# Tuning a helical minibinder against a Mor domain protein

A tryptophan sat on a strand of our target, a Mor transcription activator domain-containing protein. Beside it ran a helix whose alanines and leucines formed a nonpolar patch, with arginines at one end and a glutamate near the other.

Here is the target: MARSEVDLREVQDMLPDTVRDMAGRIGLPATLVVVEQLGGTSWRIAEGRARRGEARRAALAELVGSDIEEQLHTHYRGEEIYVARCHKALVRWRDLEIVERFEQGLRDGQTARSLLSDLARQYNLSDRWIWEIVNRPSEPAPQQSTLFH

And here is the 69-residue minibinder we started from: SDEEEDEEDERQLARLLRMARGIAREIRRAAAAGDREQAAQYALIFNLILLQMDQTIERMERRRRRRRQ

Structure prediction before any mutation:
């Protein structure tokens, strides 16, 4: 919980202002999905709630899901938005999520070998790459600093 | 007639929705594979389909407004 909050704050700090504004309106997890799927493109959010606009909204909902589409409609209807690319933030978010799932799996009694295989399938990465992510040295900066002295 | 034009536009919206659903699947597949360039290419196509939907809807709304005047 505490690590997850800190890590998400780090991801949020890597985002351009327009993407951070979106996160404030629809939440960070939904925003990261939008950025992952639509980054680098401009989108007009449907104005109408009428029957004629139903197909337009269904098309976007097919891509991002009904919950995210509803939030985009509620907070951005009639607007044209540019969804910035956030490659570094998305990679950091992915890696933090992988580490958290690996550590939680160990707490739940799964073996490291089983977790690496499962995570590799889930994230479409090699077992080797998952291993490098979960074993990457991290800096618990205060503790490492005090070890020098 | 306006009724015939509305029916044609409804059929057009249905066709565009089917196309959009197909492209959305390709975007999700490319994103899951980490192929950001391919996902962006499909997202361009998806955006064009949505723009065509917007044009179709606007045409229907203009007819509706004329009828009310």
């Amino acid at each position: 919980m505490a690590r997850s909050e800190v890590d998400l704050r780090e991801v949020q700090d890597m985002l351009p202002d327009t993407v951070r504004d979106m996160a404030g309106r629809i939440g960070l997890p939904a925003t990261l999905v939008v950025v992952e799927q639509l980054g680098g493109t401009s989108w007009r959010i449907a104005e109408g709630r009428a029957r004629r606009g139903e197909a337009r909204r269904a098309a976007l909902a097919e891509l991002v899901g009904s919950d995210i589409e509803e939030q985009l409609h509620t907070h951005y209807r009639g607007e044209e938005i540019y969804v910035a690319r956030c490659h570094k933030a998305l990679v950091r978010w992915r890696d933090l999520e992988i580490v958290e799932r690996f550590e939680q799996g160990l707490r739940d009694g799964q073996t490291a070998r089983s977790l690496l295989s499962d995570l590799a399938r889930q994230y479409n990465l090699s077992d080797r790459w998952i291993w490098e992510i979960v074993n990457r040295p991290s800096e618990p900066a205060p503790q490492q600093s005090t070890l020098f002295h | 007639s306006d009724e015939e034009e509305d029916e044609e536009d409804e059929r057009q919206l249905a066709r565009l929705l089917r196309m959009a659903r197909g492209i959305a699947r390709e975007i999700r597949r490319a994103a899951a594979a980490g192929d950001r360039e391919q996902a962006a290419q499909y997202a361009l196509i998806f955006n064009l389909i949505l723009l065509q939907m917007d044009q179709t809807i606007e045409r229907m709304e203009r007819r509706r407004r004329r009828r009310r005047q």

Every structure and binding effect here came from computation, and none was measured.

At the start, the binder's first helix laid Leu17, Ala20, Ala24 and Ile27 along the target's helix, while its second put Phe46 and Leu50 against that tryptophan, target Trp43. Each design made replacements in the best binder so far, which I'll call the parent sequence.

## Phe46Leu, Leu51Gly and Met60Leu

With Phe46Leu, Leu51Gly and Met60Leu introduced, predicted affinity fell sharply. Binder Phe46 had rested against target Trp43, Ala59, Leu60 and Leu63, and Met60 against target Arg52; now no reliable complex emerged. Binder Leu51 had no steady partner, but a flexible glycine there may have weakened the second helix.

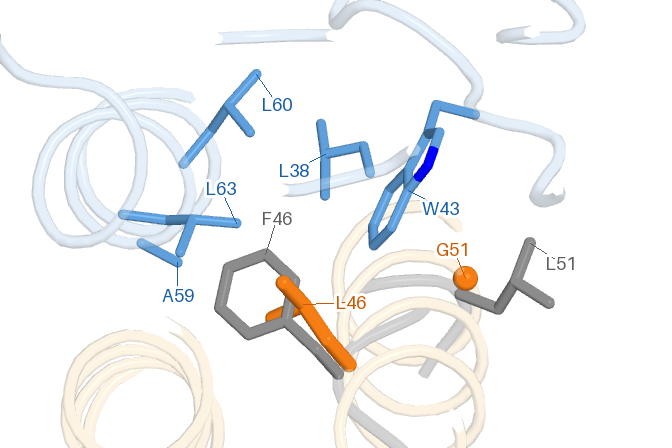
Phe46Leu and Leu51Gly are laid onto the parent's pose, old side chains gray and new orange, with target Trp43, Ala59 and Leu63 in blue. Here and below, any dashes link polar atoms that lie close in one sampled model; the text counts only contacts that most of the models share.

## Ala24Leu, Ile27Leu and Glu61Phe

The Ala24Leu, Ile27Leu, Glu61Phe variant was predicted to bind far less strongly, and could not be placed with confidence. Binder Ala24 had sat against target Glu62 and Leu63, perhaps leaving no room for leucine. Phenylalanine also lacked the charge that had paired binder Glu61 with target Arg52.

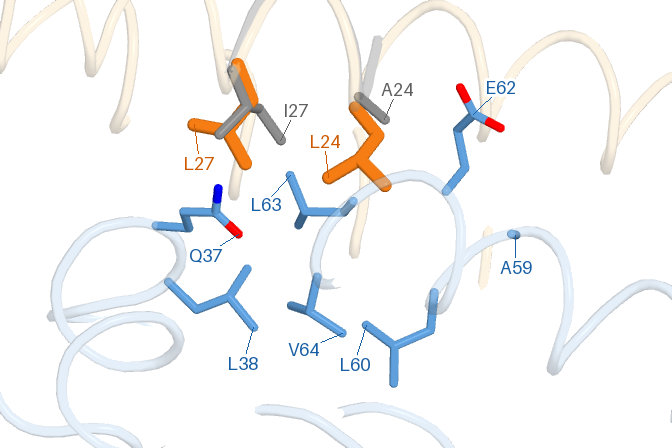
Ala24Leu and Ile27Leu are overlaid on the parent's pose beside target Gln37, Glu62 and Leu63.

## Leu17Ala, Ala24Ile and Arg28Gln

Introducing Leu17Ala, Ala24Ile and Arg28Gln greatly lowered predicted binding, leaving no credible pose. Binder Leu17 had covered target Ala55, Ala58 and Ala59, and Arg28 had formed a salt bridge with target Glu62. Less nonpolar cover, a lost charge and a branched side chain crowding position 24 could each have contributed.

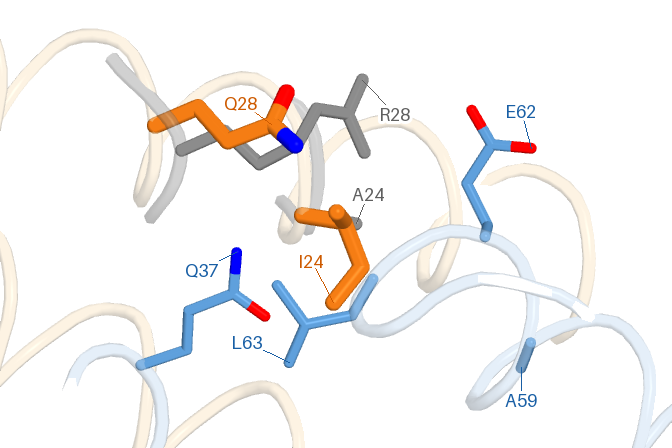
Ala24Ile and Arg28Gln appear on the parent's pose with target Glu62 and Leu63.

## Ile27Leu, Ala43Asp and Asn47Thr

With Ile27Leu, Ala43Asp and Asn47Thr in place, computed affinity dropped steeply, and the binder's position became uncertain. Its Ile27 had touched target Gln37 and Leu63, and its Asn47 had hydrogen-bonded to the backbone of target Ser42. Threonine may have fallen short of that backbone, while aspartate brought a charge near the target's Trp43 ring.

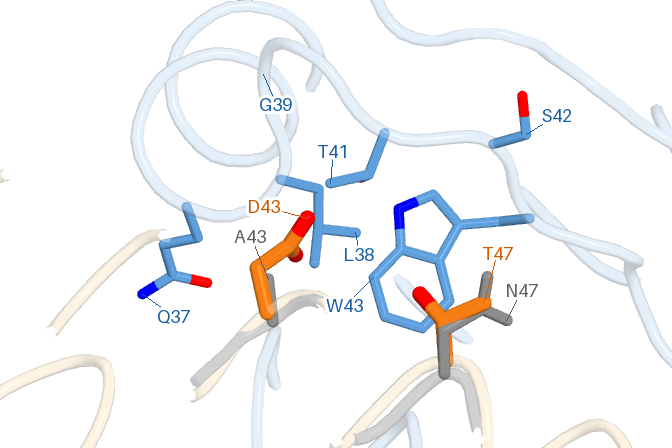
Asn47Thr and Ala43Asp are laid onto the parent's pose near target Thr41, Ser42 and Trp43.

## Leu13Tyr, Ala33Arg and Ala43Gln

The Leu13Tyr, Ala33Arg, Ala43Gln variant was expected to bind much more weakly, and gave no trustworthy complex. All three side chains grew, but the originals had only grazed the target, so the contacts did not explain so large a loss.

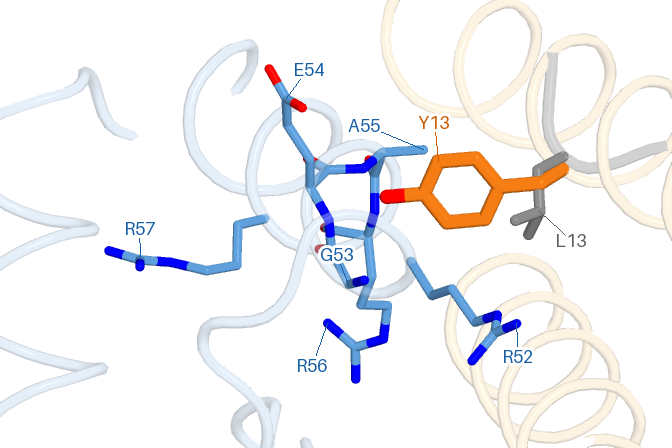
Leu13Tyr is overlaid on the parent's pose beside target Arg52 and Ala55.

## Arg28Lys, Phe46Leu and Met53Tyr

Introducing Arg28Lys, Phe46Leu and Met53Tyr raised predicted binding greatly, and this became the parent sequence. Binder Met53 had lain across target Ala55, Arg56 and Ala59. Tyrosine kept the Ala55 contact and added a hydrogen bond to the backbone of target Arg51, a natural pairing of jobs for a ring tipped with a hydroxyl. The smaller Leu46 still met target Trp43 and Ala59, whereas Lys28 gave up arginine's bonds to target Glu62.

The whole binder shifted, too. Its Glu10 formed a salt bridge with target Arg51 and its Arg25 reached target Glu62, while its Leu17 left target Ala58 and Ala59. The new hold around Arg51 was a plausible source of the gain, though no replacement was tested alone. Notice that Phe46Leu had also appeared in a much weaker design, in different company.

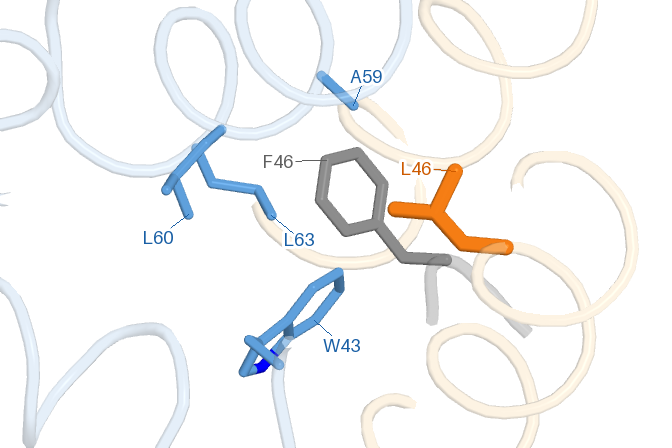
Phe46Leu is shown with target Trp43, Ala59, Leu60 and Leu63.

## Arg36His, Ala43Thr and Leu46Trp

With Arg36His, Ala43Thr and Leu46Trp introduced, modelled affinity plunged, and no dependable pose remained. Binder Arg36 had hydrogen-bonded to the target backbone at Glu36 and Gly39, and Ala43 had touched target Thr41. Tryptophan may have been too bulky for leucine's place against target Trp43 and Ala59.

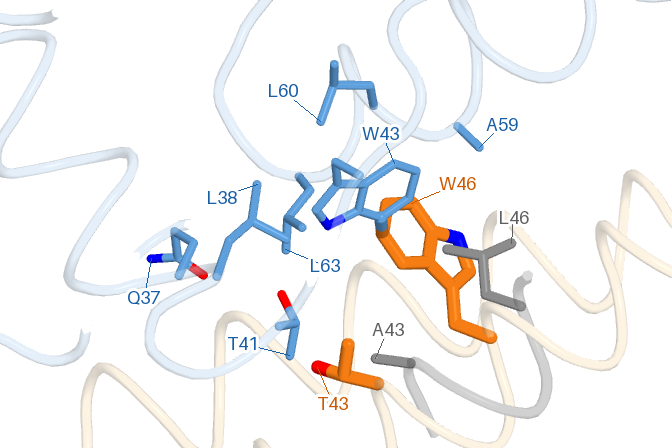
Leu46Trp and Ala43Thr appear with target Thr41, Trp43 and Ala59.

## Ala31Thr, Arg36Glu and Ala43Arg

The Ala31Thr, Arg36Glu, Ala43Arg variant was predicted to bind more strongly, and took over as the parent sequence. Binder Arg36 had sat close to target Arg85, positive beside positive. Glutamate surrendered arginine's backbone hydrogen bonds and only brushed Arg85, but plausibly relieved the repulsion.

Binder Arg43 kept the contact with target Thr41, and Thr31 stayed marginal. Elsewhere, binder Leu13, Leu17 and Arg21 picked up target Arg51, Glu54 and Ala58, respectively, while Asn47 lost its bond to target Ser42, which was evidently dispensable here. The credit belonged to the three replacements together.

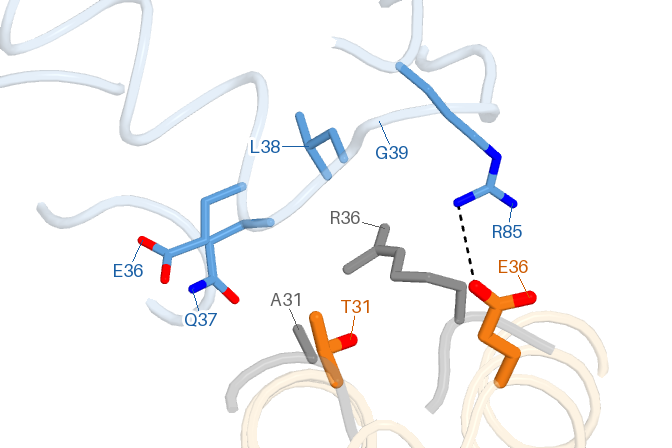
Arg36Glu and Ala31Thr are shown with target Glu36, Gln37, Gly39 and Arg85.

## Arg21Leu, Glu58Asp and Arg62Ala

Introducing Arg21Leu, Glu58Asp and Arg62Ala left predicted binding about the same, so the parent sequence stayed. Binder Leu21 held on to target Ala58 but not Glu62, and the shorter Asp58 preserved a salt bridge with target Arg52. Binder position 62 had no steady partner before or after. Contacts gained and lost elsewhere may have balanced out.

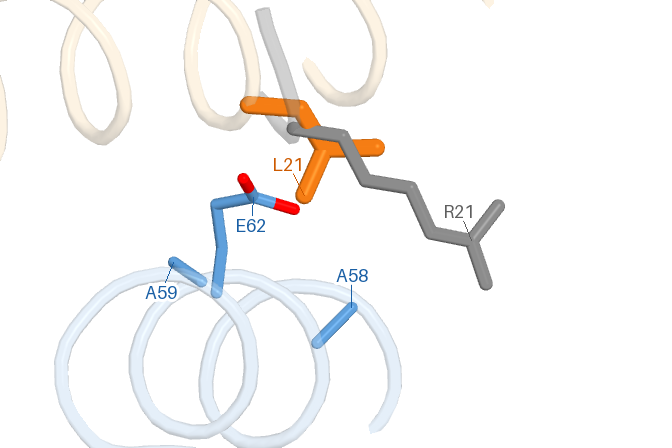
Arg21Leu appears beside target Ala58, Ala59 and Glu62.

## Glu10Asp, Ile57Asp and Glu61Thr

With Glu10Asp, Ile57Asp and Glu61Thr introduced, predicted affinity fell. Binder Asp10 still paired with target Arg51. But Ile57 had leaned on target Arg51 and Arg52, which aspartate hardly reached, and binder positions 58 and 61 both lost their salt bridges to Arg52. Arginine has a hydrocarbon stem as well as a charged tip, which may be why a nonpolar neighbour suited it.

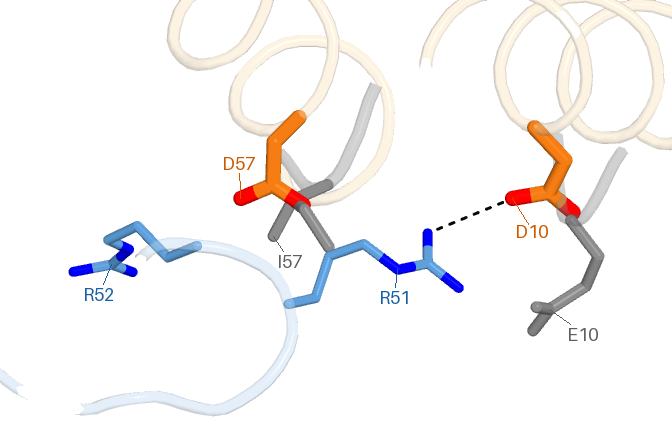
Ile57Asp and Glu10Asp are shown with target Arg51 and Arg52.

## Leu13Tyr, Leu17Glu and Leu46Tyr

The Leu13Tyr, Leu17Glu, Leu46Tyr variant was computed to bind far less strongly, with no convincing placement. Binder Leu13 had rested on target Arg51, and Leu17 on target Glu54 and Ala55, where glutamate would face a like charge. Tyr46 may also have pushed a hydroxyl into the nonpolar patch by target Trp43.

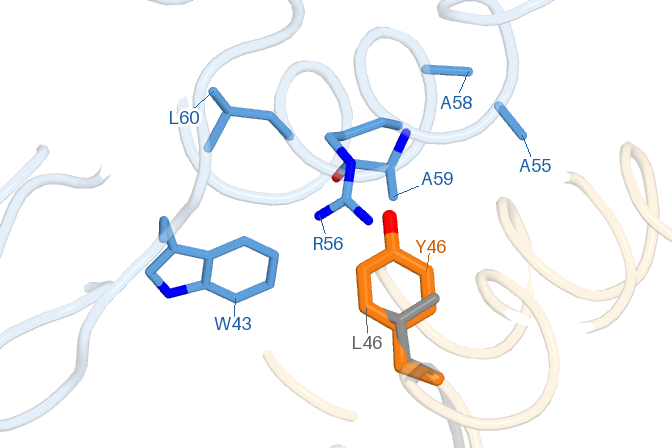
Leu46Tyr is laid onto the parent's pose near target Trp43, Ala59 and Leu60.

## Glu10Met, Lys28Pro and Glu36Asp

Introducing Glu10Met, Lys28Pro and Glu36Asp cut predicted binding severely. The binder adopted a different pose, with none of these residues in steady contact. Methionine could not keep the salt bridge to target Arg51, and proline, lacking a backbone hydrogen to donate, may have disrupted the first helix.

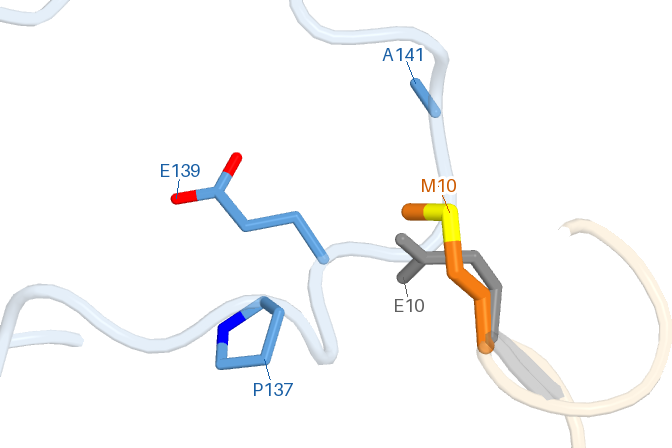
Glu10Met is shown in an overlay with target Pro137, Glu139 and Ala141.

## Leu13Gln, Ala24Phe and Lys28Tyr

With Leu13Gln, Ala24Phe and Lys28Tyr in place, expected affinity fell a long way. Binder Ala24 had nestled among target Ala59, Glu62 and Leu63. Phenylalanine instead met target Trp93, Leu96 and Glu97 in another pose, where the other two new residues found no steady partners. Its ring probably did not fit the original site.

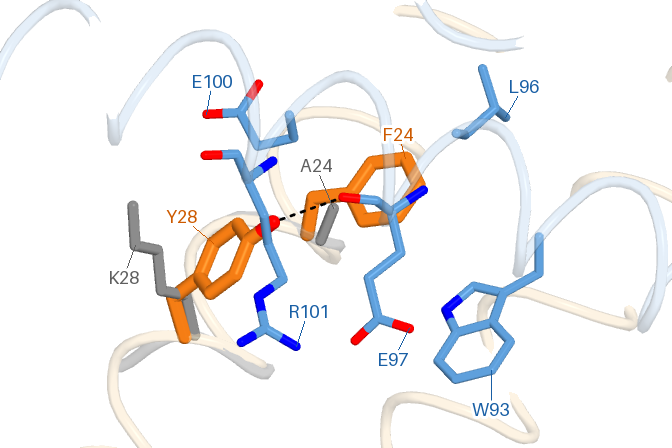
Ala24Phe and Lys28Tyr appear in an overlay with target Trp93, Leu96 and Glu97.

## Leu13Asp, Asp54Gln and Glu58Gln

The Leu13Asp, Asp54Gln, Glu58Gln variant was predicted to bind much less strongly, and its pose was unresolved. It removed the leucine against target Arg51, the acid paired with target Arg52, and another acid loosely facing target Arg44, Arg52 and Arg56. Both packing and attraction to this positive patch likely suffered.

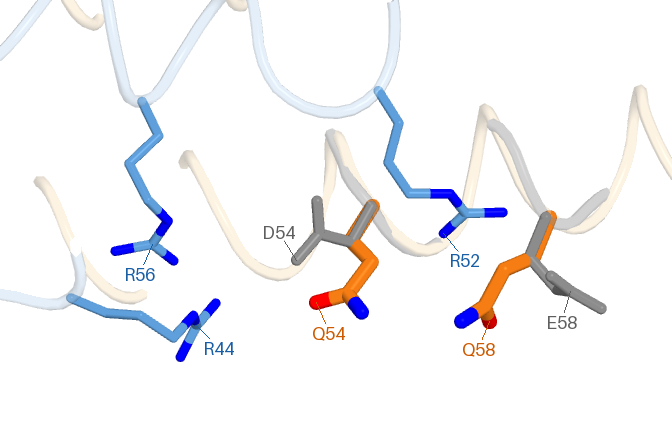
Asp54Gln and Glu58Gln are overlaid on the parent's pose with target Arg44, Arg52 and Arg56.

## Leu13Arg, Lys28Phe and Ile57Val

Introducing Leu13Arg, Lys28Phe and Ile57Val sharply lowered modelled binding. Binder Leu13 and Ile57 had both touched target Arg51, so a like charge at one and a shorter side chain at the other may have loosened that grip. In the resulting, different pose, Arg13 merely skimmed target Glu139, and the other two made no lasting contact.

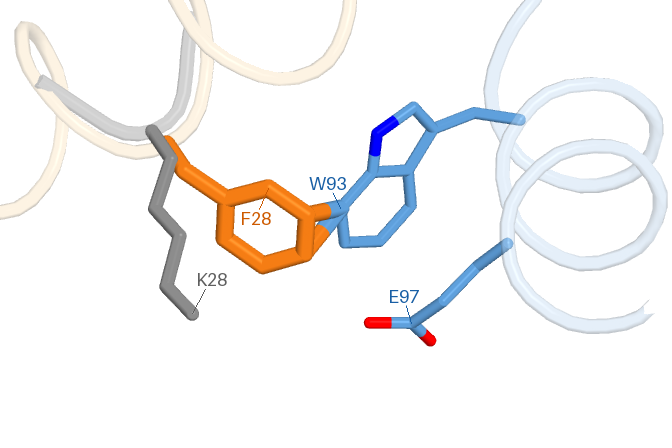
Lys28Phe is shown in an overlay with target Trp93 and Glu97.

## Glu36Lys, Tyr53Ala and Glu58Asp

With Glu36Lys, Tyr53Ala and Glu58Asp introduced, predicted affinity dropped heavily. Alanine lost tyrosine's hydrogen bond to target Arg51 and its packing against Arg52, and scarcely reached Ala55. Binder Asp58 kept its salt bridge and had been tolerated earlier. That pointed toward the missing tyrosine, although Lys36 also restored a positive charge at a position that had faced target Arg85.

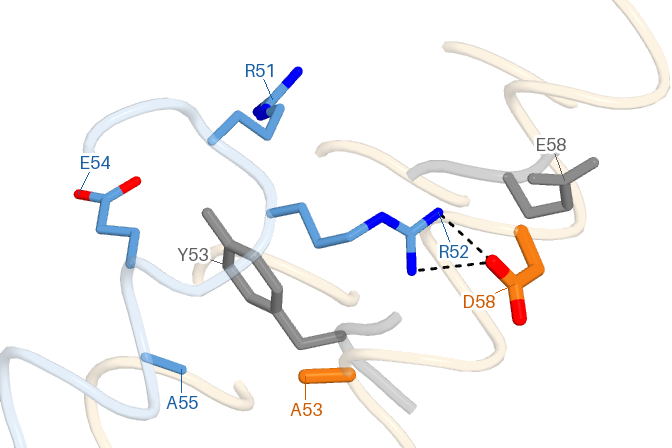
Tyr53Ala and Glu58Asp appear with target Arg51, Arg52 and Ala55.

## Glu10Asp, Leu13Asn and Lys28Leu

The Glu10Asp, Leu13Asn, Lys28Leu variant was expected to bind far more weakly. Binder Asp10 kept its salt bridge, and Leu28 even gained packing against target Gln37 and Leu63. However, polar Asn13 hardly met target Arg51, and as the binder shifted, its Arg25 and Tyr53 stopped packing against target Glu62 and Arg52, respectively. Those losses apparently outweighed the gain.

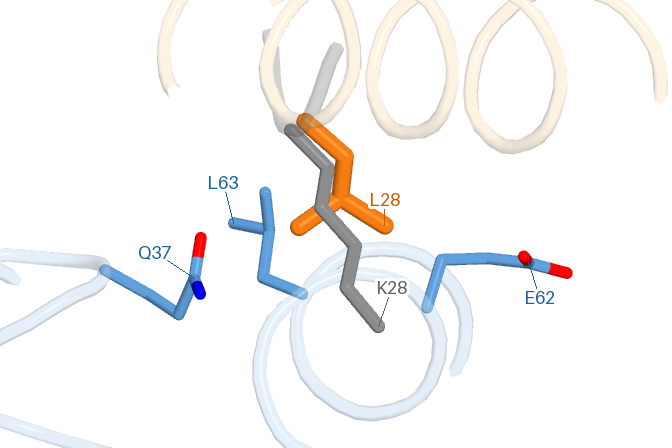
Lys28Leu is shown beside target Gln37, Glu62 and Leu63.

## Ala24Lys, Arg25Glu and Glu58Asp

Introducing Ala24Lys, Arg25Glu and Glu58Asp greatly reduced computed binding, and no reliable arrangement was found. Binder Arg25 had formed a salt bridge with target Glu62, so reversing its charge probably turned attraction into repulsion. Lysine also put a long side chain where alanine had seemed to fit closely.

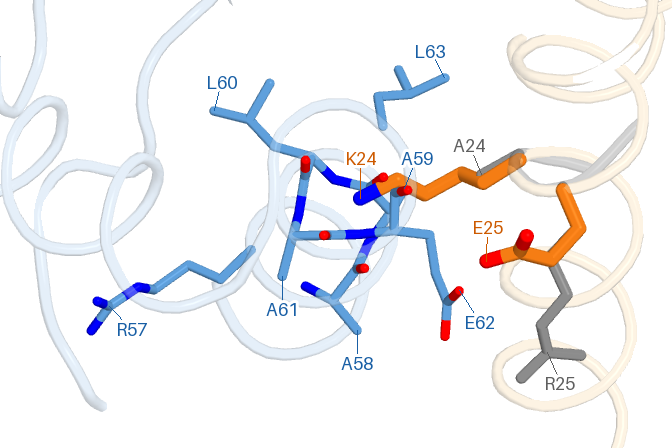
Ala24Lys and Arg25Glu are laid onto the parent's pose near target Ala59, Glu62 and Leu63.

## Arg43Asn, Leu50Trp and Asp54Tyr

With Arg43Asn, Leu50Trp and Asp54Tyr introduced, predicted affinity fell steeply. Binder Arg43 had touched target Thr41, and Leu50 had lain against target Ala55 and Arg56. Those contacts vanished in a different pose, where Tyr54 just grazed target Arg92. Two large rings a helical turn apart may have overfilled the original interface.

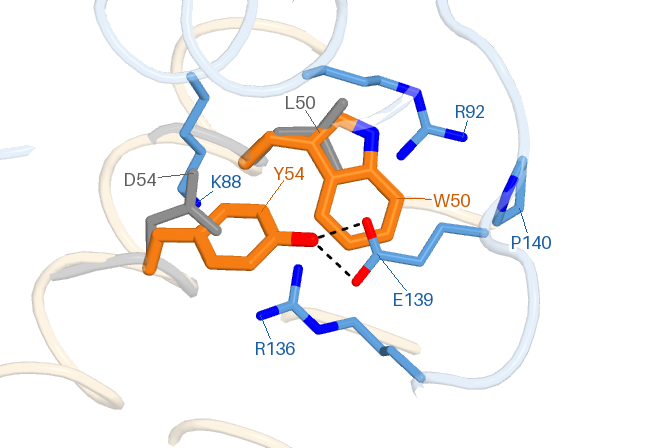
Asp54Tyr and Leu50Trp appear in an overlay with target Lys88, Arg92 and Arg136.

## What this target wanted from a binder

The best design overall carried Arg28Lys, Ala31Thr, Arg36Glu, Ala43Arg, Phe46Leu and Met53Tyr. It was predicted to bind far better than the start, through a confidently modelled interface.

Here is its sequence: SDEEEDEEDERQLARLLRMARGIAREIKRATAAGDEEQAAQYRLILNLILLQYDQTIERMERRRRRRRQ

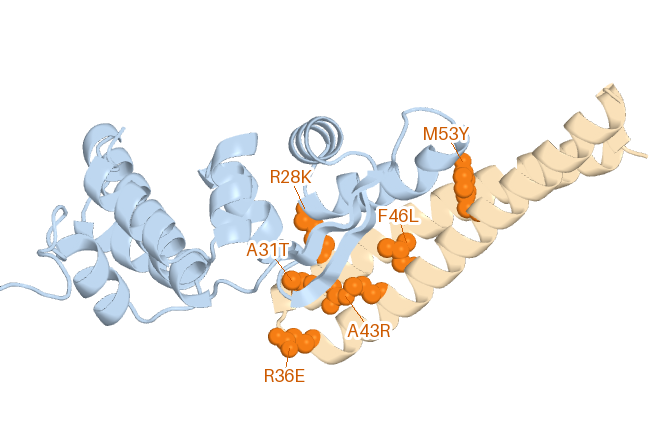
The final complex shows the target in pale blue and the binder in pale orange, with side chains that differ from the start as orange spheres.

Because replacements always came in groups, the lessons for single positions remained inferences. At the centre, the predictions favored moderately sized nonpolar side chains: binder Leu17, Ile27, Leu46 and Leu50 over the patch formed by target Trp43, Ala55, Ala59 and Leu63. They favored a small alanine at binder position 24, where every larger residue tried came in a much weaker design.

Around target Arg51 and Arg52, they favored both packing and opposite charge. Binder Leu13, Tyr53 and Ile57 supplied the packing, with the tyrosine adding a hydrogen bond to the target backbone, while acids at binder positions 10, 58 and 61 supplied salt bridges. Elsewhere, the preferred binder had a positive Arg25 facing target Glu62 and no positive charge at position 36, near target Arg85.

The predictions argued against tryptophan or tyrosine at binder position 46, tryptophan at 50, polar or charged residues at 13, 17 and 57, and glycine or proline within the helices. What they favored was a pair of intact helices, closely fitted in the middle, with complementary charges around the edge.